Biochemist: The target is a DUF4406 domain-containing protein from Comamonadaceae: MSGRIYIAGPMTGLPDLNFPAFHAEAQRLRAAGWHVENPAEINPDPAAGWEACMRKDIARLVLCDAICLLPGWSRSRGASIEHFVAVHLGLAVIYHEPPTAQALQFSRSI

The starting binder is a nanobody: EVQLVESGGGLVQAGGSLRLSCVASGITVKNGNMAWYRQPPGNERDWVATIAPRLIIYADSVKGRFTVSRDNAKNTLYLQMNSLEPEDTATYYCWDALHMIWGQGTLVTVSS

A model of the two together, with the target as the first chain:
């Protein structure tokens, strides 16, 4: 049976904080049997600070079995940090858009 | 230096089987976080399967037909592909998440 999966992707500066993309992916993953950690549900308040949201998000992420990366994740500071943590903790990684040269360059510079 | 080299691709009839290999250098596949992706002609690279230390996950389109495994002694990741369909035609790539590196790819052509 599928385990617990975290959704990572860009939010800041996008229409509706990209919440529709997060909710759509959460719906798809839940239909496939995953227990989903969705940052748009963890942190629904757009007025909450970036660091406060990231602390809650990382606390959930480290307990997951897998991470699912939405398009544009490599251009997001938060998603890139979460990707780095997930990889080094041995979480299974699924990309909607496989990494490009730019994504690889950013990840190596952290 | 980390390197991934895929092999085992070729031409196969629909319903047939192939086993792809991904030989790793500079890293160990044991407990690795690795994956197979494929790029159909004229399309983007799509996720096929991921093998991580504690979990193996398959895309819905290949579940029950494809199996990922490791041979730690040969430092090799395998993709066993059964019941192949023309829609499985693609270049198959091996990926290592920790080092964020692709192999060169191996072409699989499934004829009707």
């Amino acid at each position: 049976m599928s385990g617990r999966i975290y959704i990572a992707g860009p939010m800041t500066g996008l229409p509706d904080l990209n919440f529709p993309a997060f909710h759509a992916e959460a719906q798809r993953l839940r239909a496939a049997g995953w227990h989903v950690e969705n940052p748009a549900e963890i942190n629904p308040d757009p007025a909450a600070g970036w660091e406060a949201c990231m602390r809650k998000d990382i606390a959930r992420l480290v307990l997951c079995d897998a991470i699912c990366l939405l398009p544009g994740w490599s251009r997001s500071r938060g998603a890139s940090i979460e990707h780095f943590v997930a990889v080094h903790l041995g979480l299974a990684v699924i990309y909607h858009e496989p990494p490009t040269a730019q994504a690889l360059q950013f990840s190596r510079s952290i | 230096e980390v390197q991934l080299v895929e092999s085992g691709g070729g031409l196969v009839q629909a319903g047939g089987s192939l086993r792809l290999s991904c030989v790793a250098s500079g890293i160990t596949v044991k407990n690795g976080n690795m994956a197979w992706y494929r790029q159909p002609p004229g399309n983007e690279r799509d996720w096929v399967a991921t093998i991580a230390p504690r979990l193996i996950i398959y895309a819905d389109s290949v579940k029950g037909r494809f199996t990922v495994s490791r041979d730690n002694a040969k430092n090799t990741l395998y993709l066993q592909m059964n019941s192949l369909e023309p829609e499985d035609t693609a270049t198959y790539y091996c990926w290592d998440a920790l080092h964020m590196i692709w192999g060169q790819g191996t072409l699989v052509t499934v004829s009707s």

Structural biologist: All structures and binding effects here are computed predictions, not measurements.

Biochemist: Numbering each chain sequentially, the first trial is P53I/W95F/L98I in the binder. On the target, the proline touches G90, the tryptophan Y95, P99 and L104, and the leucine V87 and H88. Can this variant out-bind the start, our initial reference?

Structural biologist: No, it is predicted to fall far short. I53 has no stable partner, F95 loses target L104, and I98 only grazes target V87. Reduced hydrophobic packing may be responsible, though no single replacement can be blamed.

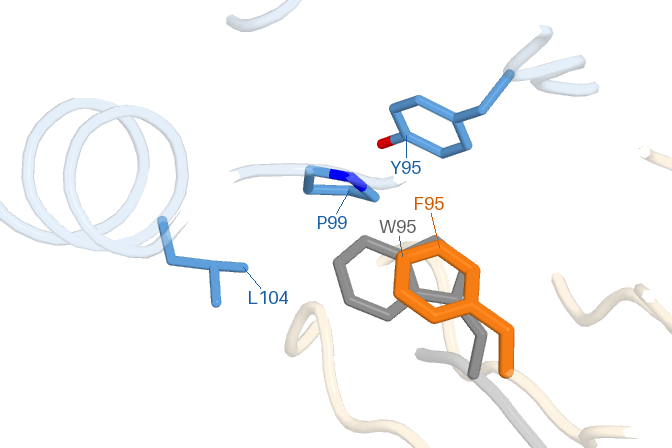
W95F beside target Y95, P99 and L104, with the old side chain gray, the new one orange and target residues blue. The close-ups each come from a single predicted structure, whose polar contacts are dashed; some don't hold up in repeat predictions, and the text doesn't count them.

Biochemist: Binder R54 hydrogen-bonds to the target's L89 backbone. Does R54D retain less affinity than the reference?

Structural biologist: Yes, far less in the prediction. Aspartate makes no lasting contact, and its negative charge may be unwelcome in a loop that lies against target D65.

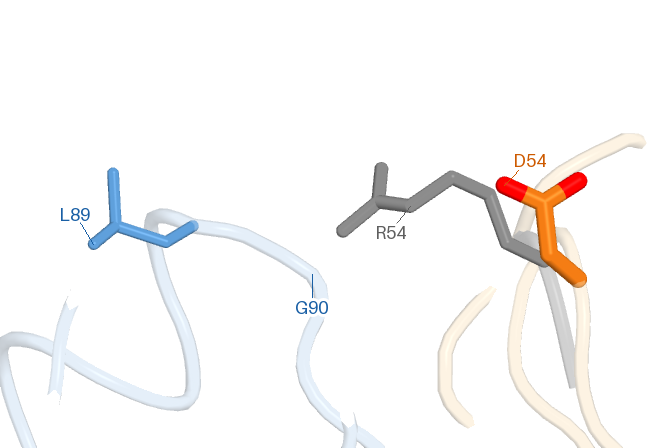
R54D near target L89 and G90.

Biochemist: Binder M100, in CDR3, rests against target H83, P99 and L104. In the model, does M100E tighten or loosen the complex?

Structural biologist: It tightens the modelled complex and becomes the reference. Glutamate keeps L104 and forms a salt bridge with target R108, which probably outweighs the lost packing.

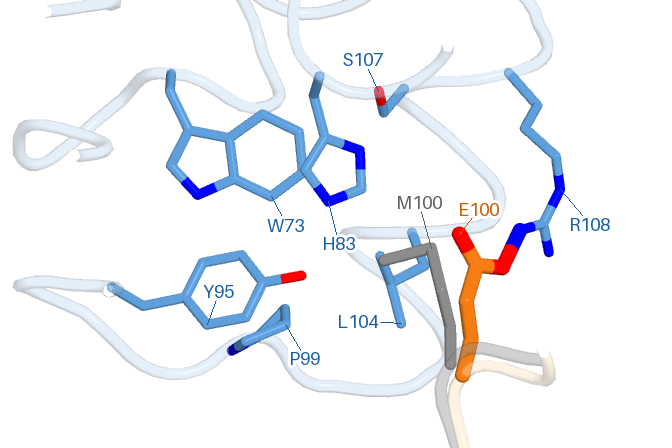
M100E among target H83, P99, L104 and R108.

Biochemist: In CDR2, T50, A52 and I57 all touch target A92. The threonine also hydrogen-bonds to the target's V93 backbone, and the isoleucine meets its W34 and I94. With T50F/A52F/I57F, is binding tightened or loosened?

Structural biologist: Greatly loosened, by the look of the prediction. No reliable binding arrangement emerges; three aromatic rings may simply overcrowd this patch.

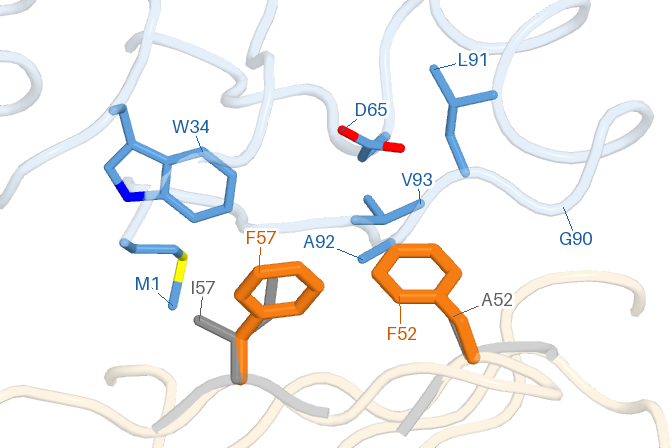
I57F and A52F, overlaid on the earlier pose, near target W34 and A92.

Biochemist: Binder A97 touches target V87. How do you rate A97N for binding?

Structural biologist: Most likely harmful, as computed. Asparagine meets target V93 instead, while binder L98 loses target V87 and H88. A larger, polar residue seems to unsettle CDR3's fit against that helix.

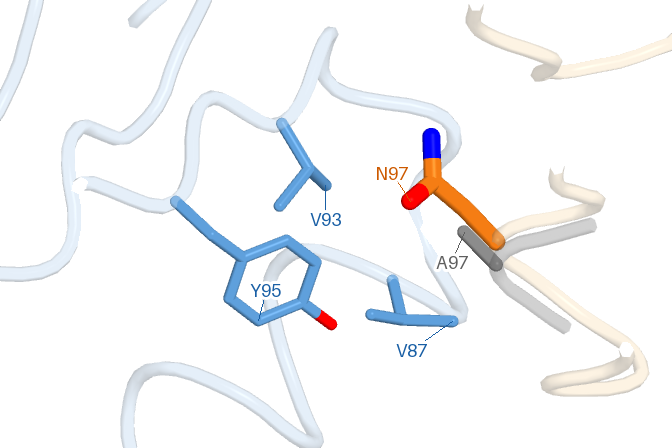
A97N beside target V87, V93 and Y95.

Biochemist: Binder N33, in CDR1, hydrogen-bonds to the target's L91 backbone; L55 touches target D65, and L98 target V87 and H88. Can N33L/L55V/L98T out-bind the reference?

Structural biologist: No, its predicted binding falls far short. The binder cannot be placed with confidence, so the cause is uncertain, though leucine cannot supply asparagine's side-chain hydrogen bond.

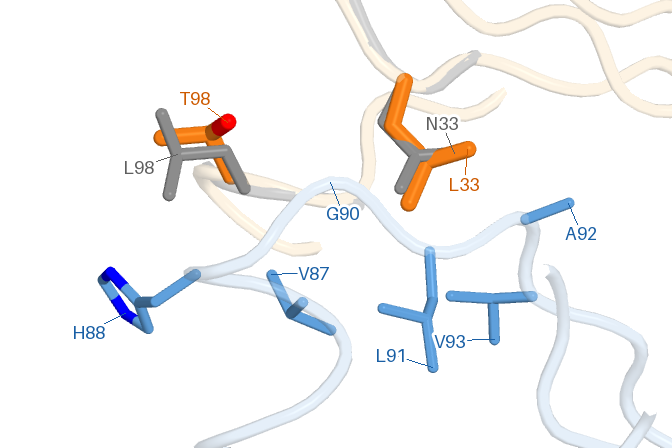
N33L and L98T, overlaid on the earlier pose, near target V87, H88 and L91.

Biochemist: T50I/A52L/L55R changes binder residues touching target A92, V93 and D65. Does it retain less affinity than the reference?

Structural biologist: Yes, much less is expected, and no dependable pose is found. Extra bulk against A92 and loss of the threonine hydroxyl are plausible causes, but the arginine could contribute too.

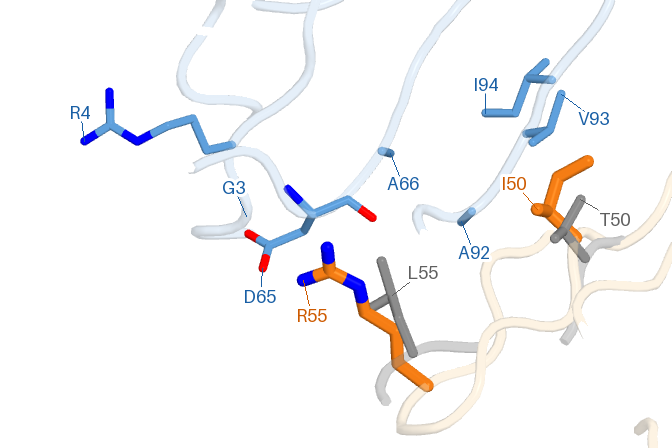
L55R and T50I, overlaid on the earlier pose, near target D65, A92 and V93.

Biochemist: Binder N33, A52 and P53 meet target L91, A92 and G90, respectively. Does N33T/A52I/P53D tighten or loosen the modelled complex?

Structural biologist: It loosens it greatly, leaving no trustworthy contacts to interpret. Perhaps branched side chains and an added negative charge fit poorly so close to the target's backbone.

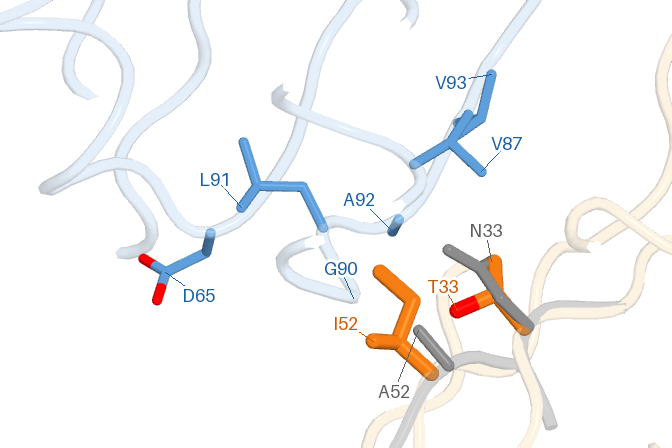
N33T and A52I, overlaid on the earlier pose, near target G90, L91 and A92.

Biochemist: Binder I57 lies against target W34, A92 and I94. How does I57S rate?

Structural biologist: Probably harmful to binding, the model says. Serine keeps only W34, and seems too small and polar to cover this hydrophobic patch.

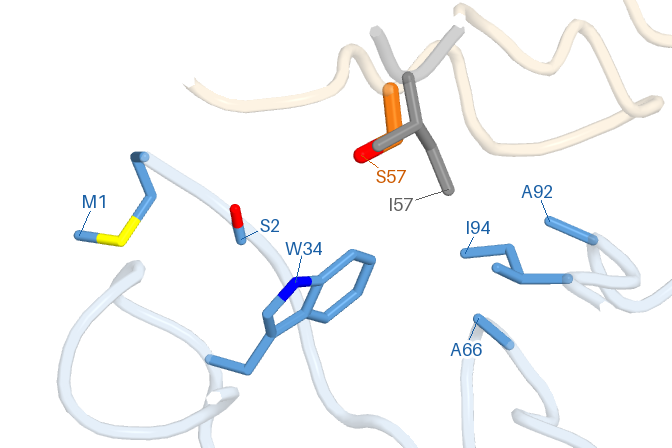
I57S beside target W34, A92 and I94.

Biochemist: Binder L55 touches target D65. Rate L55M as a replacement.

Structural biologist: Most likely beneficial to predicted binding, and it joins M100E in the reference. Methionine keeps D65 and adds target W34, presumably because its longer, flexible chain can reach the ring.

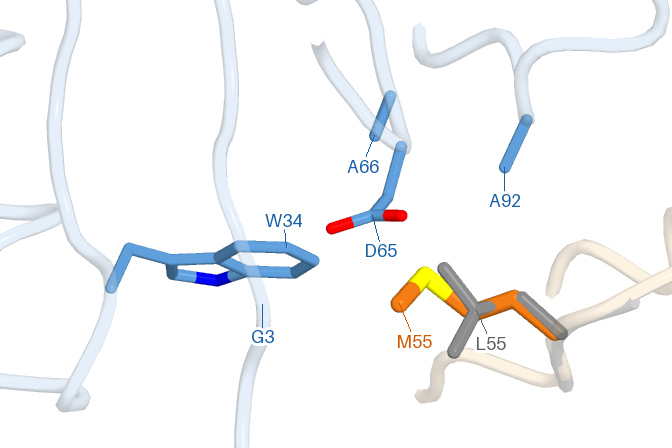
L55M beside target W34 and D65.

Biochemist: Binder L98 sits against target V87 and H88. Can L98M out-bind the reference?

Structural biologist: No, they roughly tie in the prediction, so the reference stands. Methionine touches the same pair, apparently offering an equivalent hydrophobic surface.

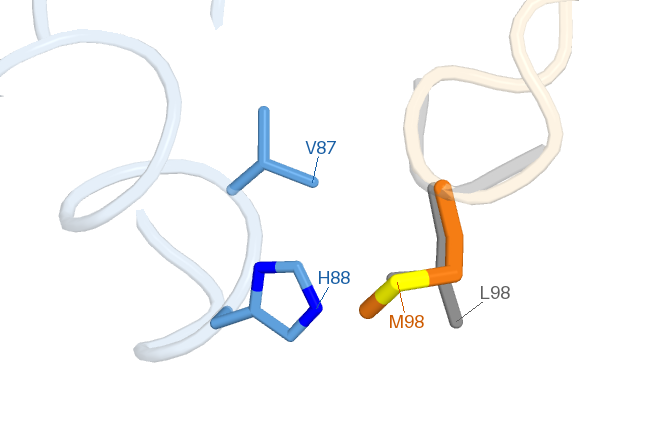
L98M beside target V87 and H88.

Biochemist: Binder N33 bonds to the target's L91 backbone, I57 now touches target W34 and A92, and L98 target V87 and H88. Does N33E/I57P/L98I retain less affinity?

Structural biologist: Yes, far less by computation. On the target, the glutamate bonds to the V93 backbone, the proline touches W34 and I94, and the isoleucine makes a backbone hydrogen bond with R108. Binder T50 loses its contacts, so the new interactions may displace better ones.

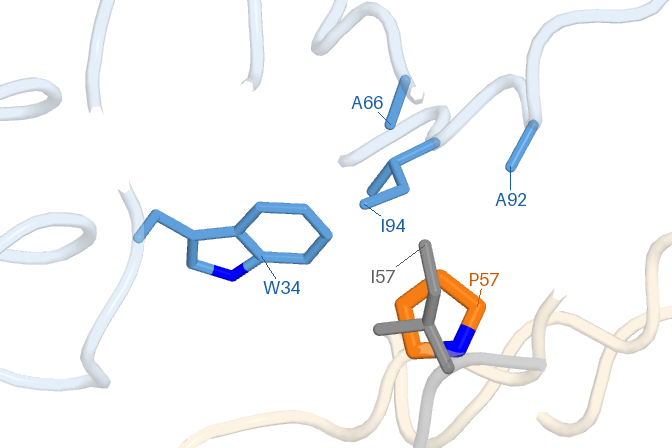
I57P beside target W34, A92 and I94.

Biochemist: Binder E100 touches target L104 and pairs with target R108. In the model, does E100D tighten or loosen the complex?

Structural biologist: It loosens the modelled complex sharply. Both contacts vanish, the binder shifts, and aspartate meets target W73. The charge is unchanged, so glutamate's extra methylene probably supplies necessary reach.

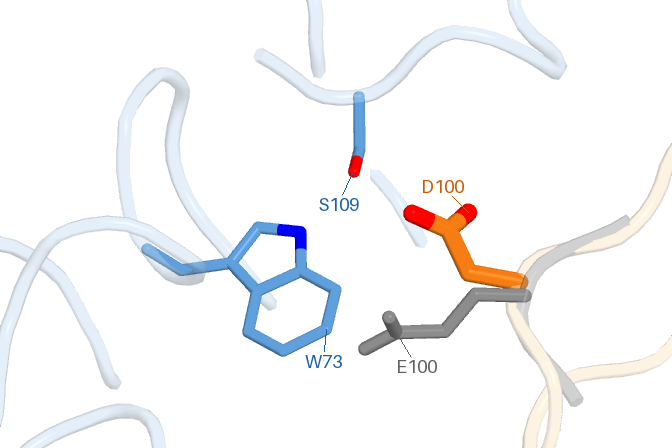
E100D near target W73 and S109, with the old binder overlaid on the new pose.

Biochemist: Binder A52 touches target A92. With A52N, is binding tightened or loosened?

Structural biologist: Seemingly neither, in the prediction, and the reference stays. Asparagine keeps A92 and hydrogen-bonds to the target's G90 backbone. Binder R54 trades target L89 for a salt bridge with D65, while P53 and I57 lose some packing, so gains and losses may cancel.

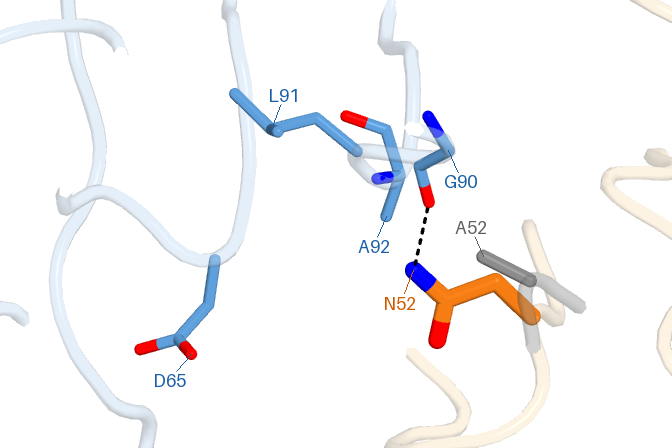
A52N beside target G90 and A92.

Biochemist: Binder N33 bonds to target L91, A97 touches target V87, and L98 both V87 and H88. How do you rate N33R/A97S/L98F?

Structural biologist: Most likely very harmful to modelled binding. On the target, arginine bonds to the V87 backbone and touches G90, serine bonds to Y95, and phenylalanine keeps leucine's partners. Hydrogen bonds to target L91 and L89 disappear, which may contribute, but the replacements cannot be separated.

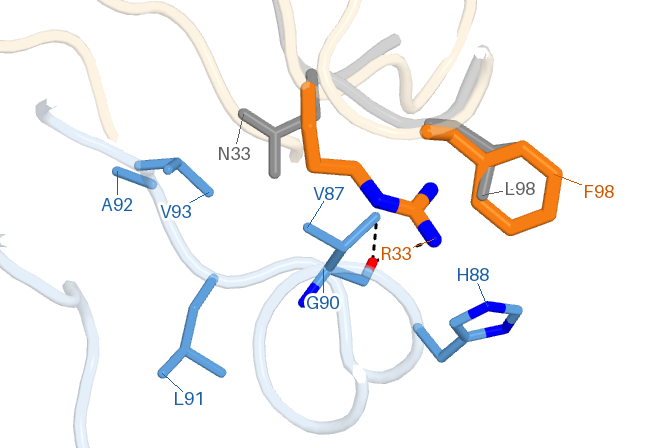
N33R and L98F near target V87, H88, G90 and L91.

Biochemist: Binder T50 touches target A92 and bonds to the V93 backbone. Can T50W out-bind the reference?

Structural biologist: No, it is expected to fall far short, with no credible pose. Tryptophan lacks the hydroxyl and is probably too large to sit against this strand.

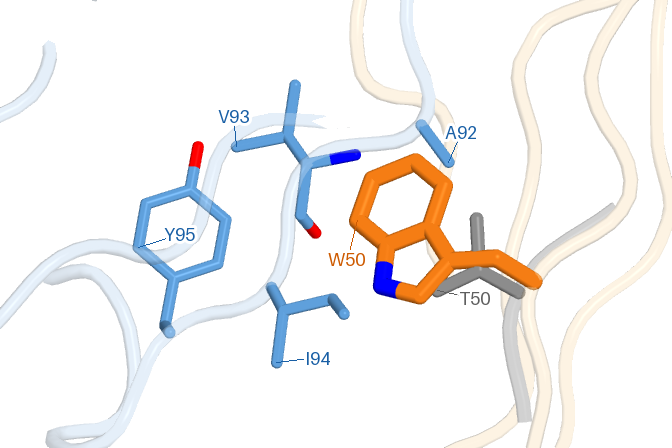
T50W beside target A92, V93, I94 and Y95.

Biochemist: Binder M55 contacts target W34 and D65. Does M55R retain less affinity than the reference?

Structural biologist: Yes, far less is predicted, despite a new salt bridge with D65. Arginine loses W34, suggesting that nonpolar packing is worth more here than a charge pair that must shed water to form.

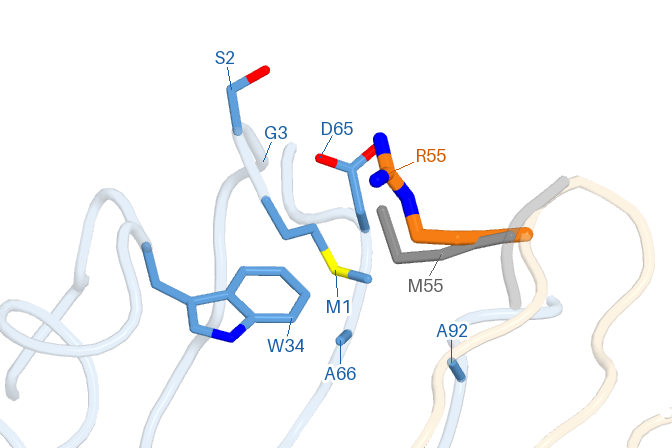
M55R beside target W34 and D65.

Biochemist: Binder M55 touches target W34 and D65, I57 target W34 and A92, and L98 target V87 and H88. Does M55N/I57L/L98F tighten or loosen the computed complex?

Structural biologist: It loosens it severely. On the target, asparagine bonds to the D65 backbone but loses W34, leucine adds I94, and phenylalanine keeps both partners. Losing methionine's packing may matter, though the contacts don't fully explain so large a drop.

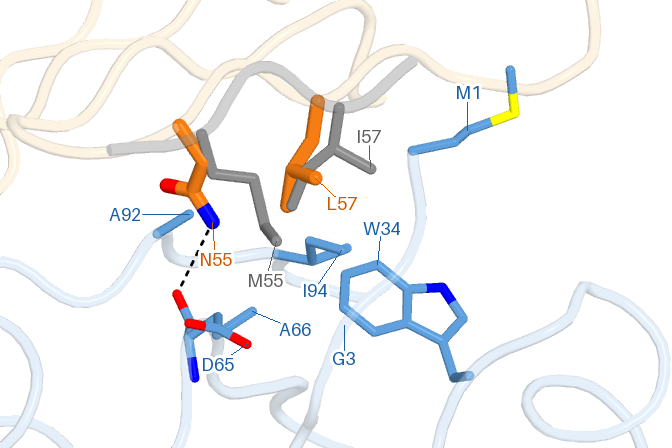
I57L and M55N near target W34, D65, A92 and I94.

Biochemist: Binder A52 touches target A92, P53 target G90, and L98 target V87 and H88. With A52N/P53K/L98M, is binding tightened or loosened?

Structural biologist: Tightened, by the look of the model, making this the reference. N52 adds a hydrogen bond to the target's G90 backbone, M98 keeps both partners, and K53 has no persistent contact. Binder R54, I57 and A97 each lose a partner. A52N and L98M were about neutral alone, so either lysine or the combination may help; the contacts don't show how.

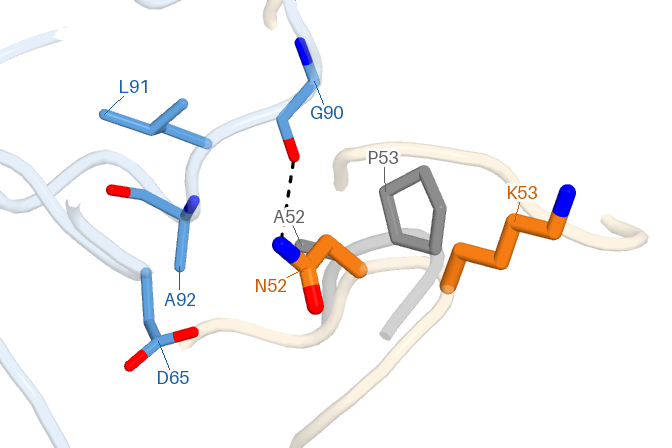
A52N and P53K near target D65, G90 and A92.

Biochemist: Which design is best overall?

Structural biologist: The one carrying A52N/P53K/L55M/L98M/M100E, predicted to bind far better than the start, with a confidently modelled interface: EVQLVESGGGLVQAGGSLRLSCVASGITVKNGNMAWYRQPPGNERDWVATINKRMIIYADSVKGRFTVSRDNAKNTLYLQMNSLEPEDTATYYCWDAMHEIWGQGTLVTVSS

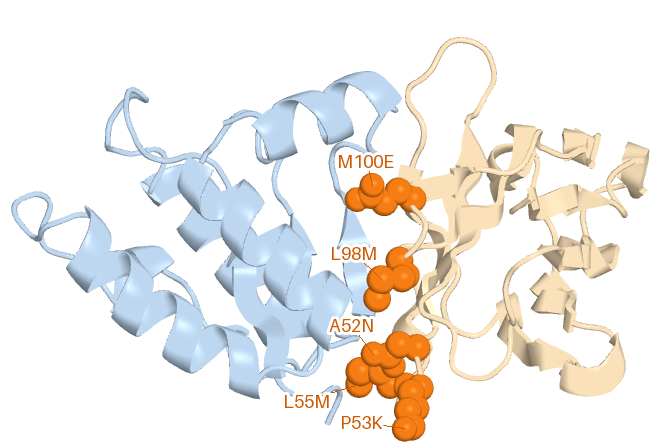
The final complex, target pale blue and binder pale orange, with side chains that differ from the start as orange spheres.

Biochemist: What does this target want from a binder?

Structural biologist: The predictions favor hydrogen bonds to its backbone from G90 to Y95, supplied by compact polar residues, N33, T50 and N52, and by framework Y37. Around these they favor nonpolar packing: binder M55 and I57 on target W34, W47 and I57 on target I94, and leucine or methionine at 98 on target V87 and H88. Binder W95 covers target Y95, P99 and L104, while framework R45 and W102 meet target P98. At binder position 100, they favor glutamate, long enough to reach target R108.

They disfavor bulk at binder position 50, aspartate at 54 or 100, arginine at 55, serine at 57 and asparagine at 97. Every combination replacing N33 also fares badly, though that position is never changed alone.